User: What is the target, and where does the antibody sit on it?

Expert: The target is UmuD, a subunit of DNA polymerase V from Enterobacteriaceae. The site spans strands and loops, mixing hydrophobic side chains with polar and charged ones. Every structure and binding effect here is computed, not measured.

User: Here is the target: MGFHIPASDYAVERLSLDSRLIPRPTSTYIMQSAETIWRVGIMKDAMLVVDSAATPVDGSIVVCQLNDELRLKRLRFSPVRCIEDLNYPDRHQMLTSETLIMGVVTYIINDARSAELDDCPVI
And the starting antibody Fv: VH: QVELVQSGAEVKKPGESLKISCKGSGYSFSLHWHGWVRQAPGKGLEWMGEINPFFGTIEYSPSFQGQVTISADKSISTAYLQWSSLKASDTAMYYCARTDNFFGAFAYWGQGTLVTVSS VL: DIALTQPASVSGSPGQSITISCTGTSSDIGDGNRVSWYQQHPGKAPKLMIYEVNQRPSGVSNRFSGSKSGNTASLTISGLQAEDEADYYCSSRAGDSRHIVFGGGTKLTVL

Structure prediction before any mutation:
């Protein structure tokens, strides 16, 4: 028959995603992706939870300002301090004191009914 | 060229209101955090708070929460610091600075606004 | 806690190296890279000398360097010059917050 999950294993609680996903509501914003980036699991129209107070780590996905536009990049501290293109990691720009990072993407929420899934490439 | 130009020095009496300004130019004003830093005569630097006009959010140091109002008008690229009722202890130099959000560094500073509150 | 701890003063002779310490908590300094250093000459606005613990902005002399060990960050000035005489402040963005704290400042005298 396949996999069975008994109802008693799922405690019935009314859960708020805000309470579980947003520890700092005053510094956290919901933004929407304009494009699909399969390498990092972002579909077009995904809701991005962005925390402007979060401490970034090596590999964090960040919202940064480039050429008067907000862009998603991967922040690196090692081996070099840079922001990388999410699709092409060998394309990068060095971090400087002028680099504007608006916040760290802490969660990516894709709509599971998105038609983008029809075009998802096999790894 | 990033530049922050503050309003001129103020001489006030206790109980008066005051609003000082900081105009930013040479960058996307609305996307950056702008902080206010106080320095009492002969004393050190104290962070008062910050505003980011894009997010519309204001953060205050606990020491200054309820003591001042921070605001901005992005249509004229200007941040403000405001008192409803000044005290003699508000006598200080007040700097605005653009915070590089990345690590909380103040790379660009205004020239400062000296506020003197005396009877 | 409240503020970062710095010595009130340090002194050195021209050509020497000096180090200014800045001690906080693990959330202020130890666990993160959000430490900056500022130089302030009398009557002037502060100038950023070091950010992200050990990074120099464009235009800052390589005589200035930063480091940290445990909960203590350090600013080192090598080849001390008369114009280095100023007040020096460390700062940190504490924890996962946007709040910034400054150290009490250190007066550097060049003898």
């Amino acid at each position: 028959m396949g996999f069975h999950i008994p109802a008693s294993d799922y405690a019935v609680e009314r859960l708020s995603l805000d309470s579980r996903l947003i520890p700092r509501p005053t510094s956290t914003y919901i933004m929407q992706s304009a494009e699909t980036i399969w390498r990092v699991g972002i579909m077009k129209d995904a809701m991005l939870v962005v925390d402007s107070a979060a401490t970034p780590v090596d590999g964090s996905i960040v919202v940064c300002q480039l050429n008067d536009e907000l862009r998603l990049k991967r922040l690196r501290f090692s081996p070099v301090r840079c922001i990388e293109d999410l699709n092409y990691p060998d394309r990068h720009q060095m971090l400087t004191s002028e680099t504007l990072i608006m916040g760290v993407v802490t969660y990516i929420i894709n709509d599971a009914r998105s038609a983008e899934l029809d075009d998802c490439p096999v790894i | 060229q990033v530049e922050l130009v503050q309003s001129g020095a103020e001489v006030k009496k206790p109980g008066e209101s005051l609003k000082i300004s900081c105009k930013g130019s040479g960058y996307s004003f609305s996307l950056h955090w702008h902080g206010w830093v106080r320095q009492a005569p002969g004393k050190g630097l104290e962070w008062m708070g910050e505003i980011n006009p894009f997010f519309g959010t204001i953060e205050y140091s606990p020491s200054f929460q309820g003591q001042v109002t921070i605001s901005a008008d992005k249509s004229i690229s200007t941040a403000y610091l405001q008192w409803s009722s000044l005290k003699a202890s508000d006598t200080a130099m007040y700097y605005c600075a653009r915070t590089d959000n990345f690590f909380g560094a103040f790379a660009y500073w205004g020239q400062g606004t000296l506020v003197t509150v005396s009877s | 806690d409240i503020a970062l701890t710095q010595p009130a003063s340090v002194s050195g002779s021209p050509g020497q190296s000096i180090t200014i310490s800045c001690t906080g908590t693990s959330s202020d300094i130890g666990d993160g890279n959000r430490v900056s250093w500022y130089q302030q000459h009398p009557g002037k606005a502060p100038k950023l000398m070091i950010y992200e613990v050990n990074q120099r902005p464009s235009g800052v002399s390589n005589r200035f360097s930063g480091s940290k060990s445990g909960n203590t960050a350090s600013l080192t000035i090598s080849g001390l010059q008369a114009e280095d005489e100023a007040d020096y402040y460390c700062s940190s963005r504490a924890g996962d917050s946007r709040h910034i704290v400054f150290g009490g400042g250190t007066k550097l005298t060049v003898l």
How are the residues named?

Expert: H: and L: mark the antibody's heavy and light chains, and residues without a prefix belong to UmuD. Numbering runs sequentially along each chain, not by an antibody scheme.

User: What does the first step, L:R98N, do?

Expert: The variant is predicted to bind far more weakly. In CDR-L3, L:Arg98 hydrogen-bonds to the Ser52 backbone and rests against Ser52 and Ala53. Asparagine may be too short to do the same, though the variant has no reliable pose to inspect.

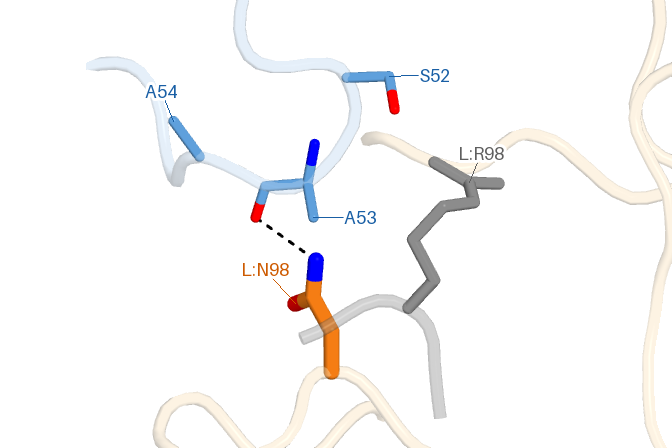
L:R98N near Ser52, Ala53 and Ala54, with the old side chain gray, the new one orange and target residues blue. Throughout, dashed lines are the polar contacts of just the one model drawn; the discussion ignores those that don't recur across predictions.

User: What about H:W33F/H:F103Y?

Expert: Predicted binding is much weaker. H:Trp33 in CDR-H1 lies against Ser52, Leu100 and Met102, while H:Phe103 in CDR-H3 meets Phe77. One swap shrinks a ring system and the other adds a hydroxyl. The resulting complex is uncertain, and either could be responsible.

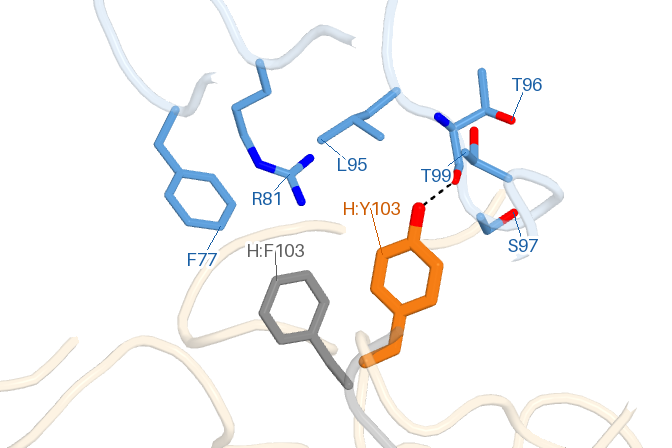
H:F103Y with Phe77, Arg81, Leu95 and Thr96.

User: And H:L31S?

Expert: This is also predicted to bind far more weakly. H:Leu31 in CDR-H1 nestles against Gln65 and Leu70. With serine the antibody cannot be placed confidently, plausibly because a small polar side chain fits poorly against hydrophobic Leu70.

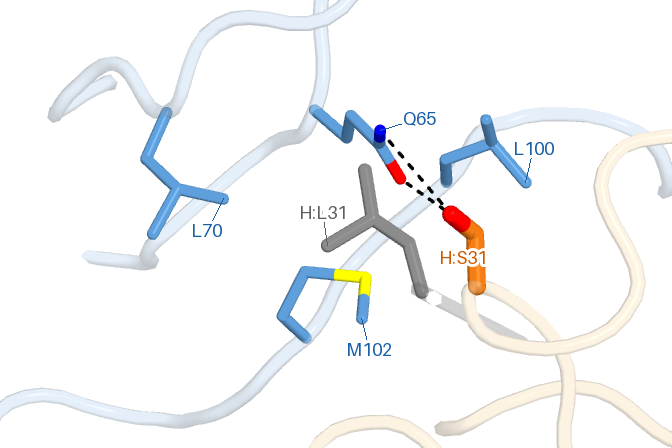
H:L31S among Gln65, Leu70, Leu100 and Met102.

User: How does L:Y51R/L:G95P fare?

Expert: It is expected to bind much more weakly. The framework residue L:Tyr51 covers Thr96 and Ser97 and hydrogen-bonds to the Ser97 backbone, while L:Gly95 in CDR-L3 grazes Thr55. Losing the ring or stiffening the loop with proline could each hurt, but no dependable structure shows which.

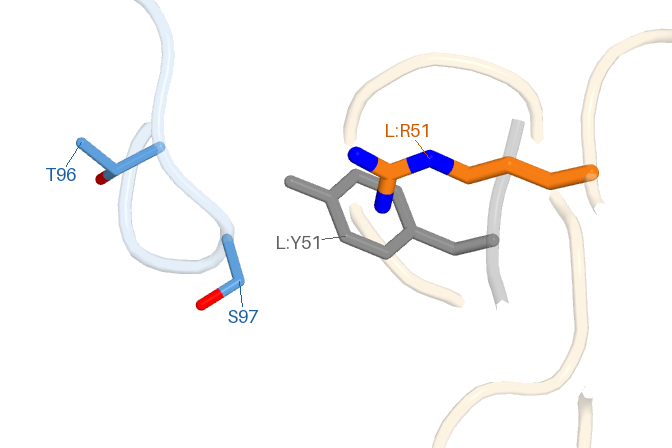
L:Y51R beside Thr96 and Ser97.

User: What happens with H:F103Y/L:G95I?

Expert: Computed binding is again far weaker, so the starting antibody remains the best design so far. The original residues touch Phe77 and, faintly, Thr55, respectively, and their replacements cannot be located reliably. Branched isoleucine might crowd a turn suited to glycine, but its effect is not isolated.

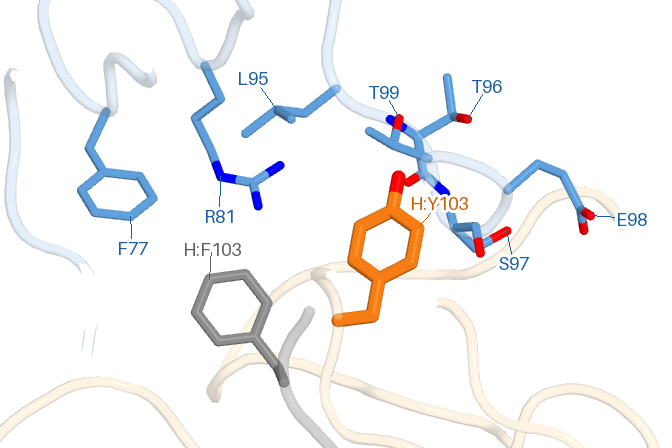
H:F103Y laid onto the earlier design's pose, near Phe77, Arg81 and Thr96.

User: And H:H32N/H:A105M?

Expert: This pair is predicted to bind more tightly, and both swaps enter the best design so far. In CDR-H1, H:His32 leans on Leu100, whereas the amide of H:Asn32 hydrogen-bonds to Gln65. In CDR-H3, H:Ala105 makes no lasting contact, but the longer methionine reaches Ser97.

Together they apparently outweigh three losses: the hydrogen bonds from H:Ser28 to Asp68 and from L:Gln55 to Arg81, and the salt bridge from H:Arg98 to Glu98.

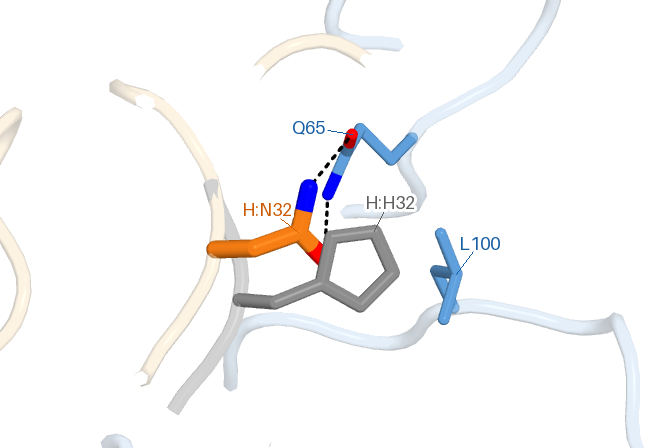
H:H32N with Gln65 and Leu100.

User: What does L:G95E/L:D96G do?

Expert: Predicted binding is about the same, and the pair is not kept. In CDR-L3, L:Asp96 forms a salt bridge with Arg24, touches Ala54 and hydrogen-bonds to the side chain and backbone of Thr55. Glycine there only brushes Arg24 and Ala53. However, L:Glu95 turns a faint contact with Thr55 into packing and a hydrogen bond, so moving the acid one place may compensate.

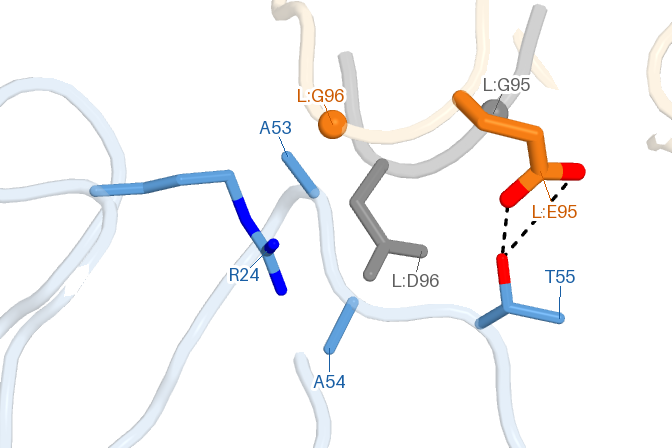
L:G95E/L:D96G near Arg24, Ala53, Ala54 and Thr55.

User: How about H:S28T/H:F103Y?

Expert: The variant is predicted to bind more weakly and is set aside. In CDR-H1, H:Ser28 rests against Asp68, and threonine hydrogen-bonds to it. H:Phe103 has no persistent contact at this stage, and tyrosine merely skims Leu95, Thr99 and Ile101. Elsewhere, L:Arg93 loses a hydrogen bond to the Ser52 backbone, which may contribute.

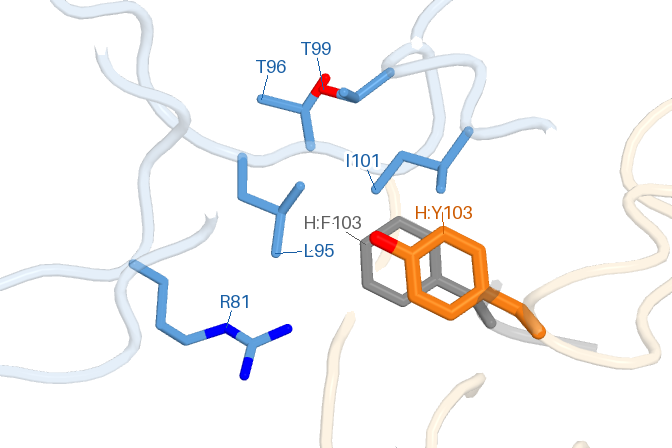
H:F103Y near Leu95, Thr99 and Ile101.

User: And H:F103Y/L:Q55K?

Expert: Modelled binding is far weaker, so neither swap stays. L:Gln55 in CDR-L2 lies against Arg81, while H:Phe103 still lacks a steady partner. Lysine could be repelled by the positive Arg81, but without a trustworthy pose or a separate test, that is an inference.

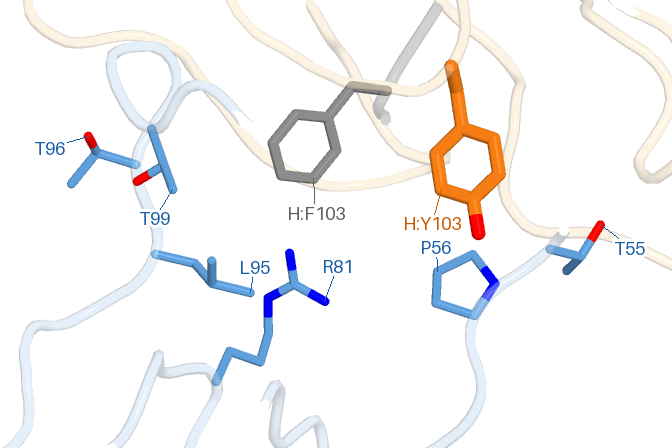
H:F103Y laid onto the earlier design's pose, with Pro56, Arg81, Leu95 and Thr96.

User: What comes of H:F103Y/H:A107K?

Expert: It is predicted to bind more tightly and becomes the best design so far. Neither old CDR-H3 residue holds the target steadily. Now H:Tyr103 sits against Thr96 and hydrogen-bonds to its backbone. The long, positive H:Lys107 lies along Ser97 and Glu98, with a hydrogen bond to the first and a salt bridge to the second. Tyrosine also appears in the earlier losing pairs, so the credit belongs to this combination.

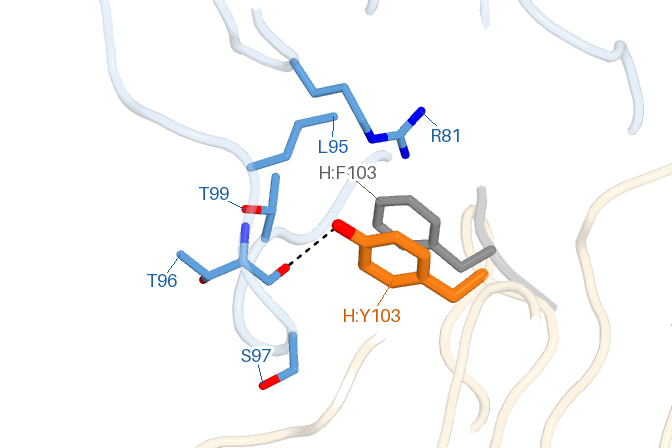
H:F103Y with Leu95, Thr96 and Ser97.

User: What about H:W33F/H:K107D?

Expert: That is expected to bind far more weakly and is dropped. H:Trp33 covers Ser52 and Met102, and phenylalanine offers less surface. Aspartate replaces the lysine that engages Ser97 and Glu98 with a charge likely to repel Glu98. Either could matter, and the new arrangement is unresolved.

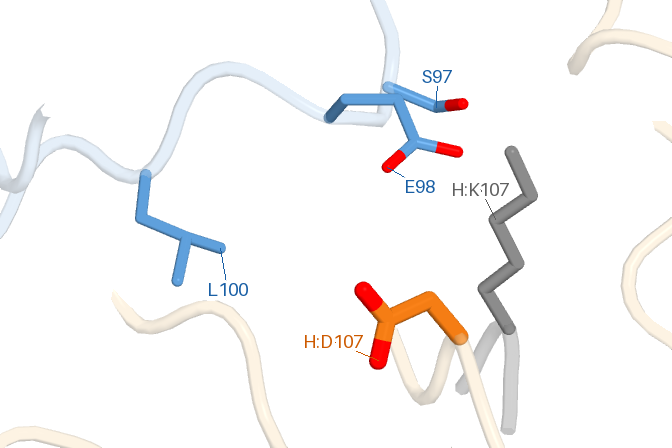
H:K107D near Ser97, Glu98 and Leu100.

User: And H:Y27L/H:L31Y?

Expert: Predicted binding is weaker, leaving the best design so far unchanged. In CDR-H1, leucine gives up the glancing contact of H:Tyr27 with Asp68. H:Tyr31 meets Gln65, Leu70 and Met102, just as H:Leu31 does. Yet H:Asn32 loses its hydrogen bond to Gln65, and L:Asp96 its bond to the Thr55 backbone, suggesting that the reshaped loop shifts the fit.

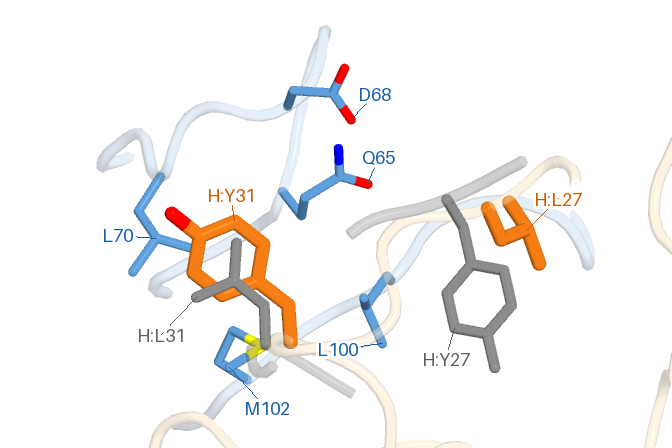
H:Y27L/H:L31Y with Gln65, Asp68, Leu70 and Met102.

User: How does H:D100N fare?

Expert: It is predicted to bind more tightly and is carried forward. In CDR-H3, H:Asp100 only grazes Ser97, Thr99 and Leu100, whereas asparagine hydrogen-bonds to the Thr99 backbone. H:Ser28 also gains contact with Asp68. The amide is similar in size to the acid but can donate hydrogen bonds, and removing a negative charge near Glu98 may help too.

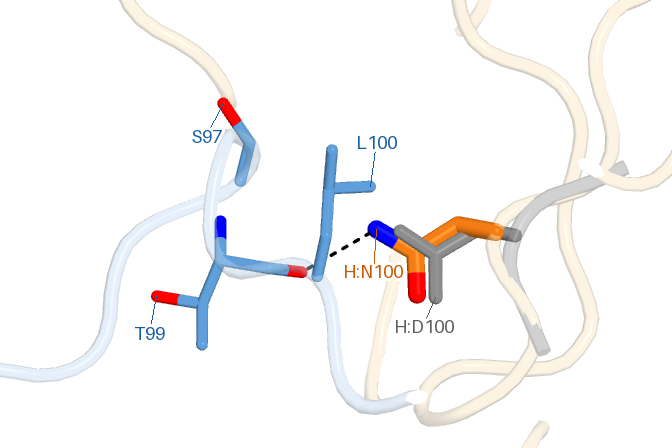
H:D100N beside Ser97, Thr99 and Leu100.

User: And H:L31Q/H:F102Y?

Expert: This variant is predicted to bind more weakly and is not adopted. Glutamine keeps leucine's contacts with Gln65 and Leu70 but is more polar. In CDR-H3, H:Phe102 nestles among Pro56, Leu75, Phe77, Leu95 and Ile101, and tyrosine loses Phe77 and Leu95. Added polarity may be unwelcome at either position.

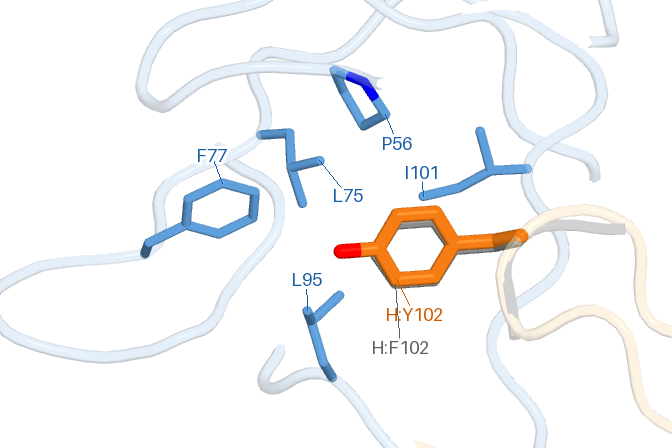
H:F102Y among Pro56, Leu75, Phe77, Leu95 and Ile101.

User: Which design is best overall?

Expert: The one carrying H:H32N/H:D100N/H:F103Y/H:A105M/H:A107K. It is predicted to bind far more tightly than the start, with a confidently modelled interface.

Its sequence is: VH: QVELVQSGAEVKKPGESLKISCKGSGYSFSLNWHGWVRQAPGKGLEWMGEINPFFGTIEYSPSFQGQVTISADKSISTAYLQWSSLKASDTAMYYCARTNNFYGMFKYWGQGTLVTVSS VL: DIALTQPASVSGSPGQSITISCTGTSSDIGDGNRVSWYQQHPGKAPKLMIYEVNQRPSGVSNRFSGSKSGNTASLTISGLQAEDEADYYCSSRAGDSRHIVFGGGTKLTVL

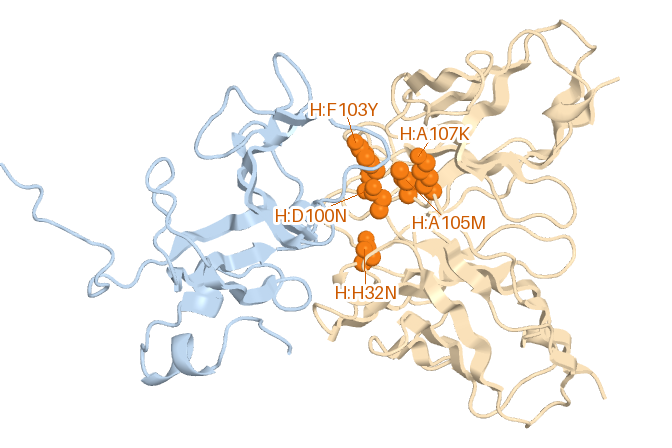
The final complex, with UmuD pale blue, the antibody pale orange and side chains that differ from the start as orange spheres.

User: So what does this target want from a binder?

Expert: The predictions favor nonpolar side chains on its hydrophobic patches: medium-sized H:Leu31 against Leu70, H:Phe102 among Leu75, Phe77 and Ile101, and the rings of H:Trp33, H:Phe54 and H:Phe55 over Tyr29, Met31, Leu70 and Met102.

They also favor hydrogen-bonding partners, especially for the target's backbone. Short amides serve at H:Asn32 for Gln65, H:Asn100 for Thr99, and H:Asn101 for Ser52, Ile101 and Met102. H:Tyr103 and L:Tyr51 engage Thr96 and Ser97, and the long L:Arg98 reaches Ser52. Opposite charges pair H:Lys107 with Glu98, L:Glu52 with Arg81 and L:Asp96 with Arg24, although the last appears replaceable when the acid moves next door.

The clearest things to avoid are serine in place of H:Leu31, asparagine in place of L:Arg98 and aspartate in place of H:Asn100. Paired swaps argue more tentatively against shrinking H:Trp33, adding polarity at H:Phe102, or placing like charges beside Glu98 and Arg81.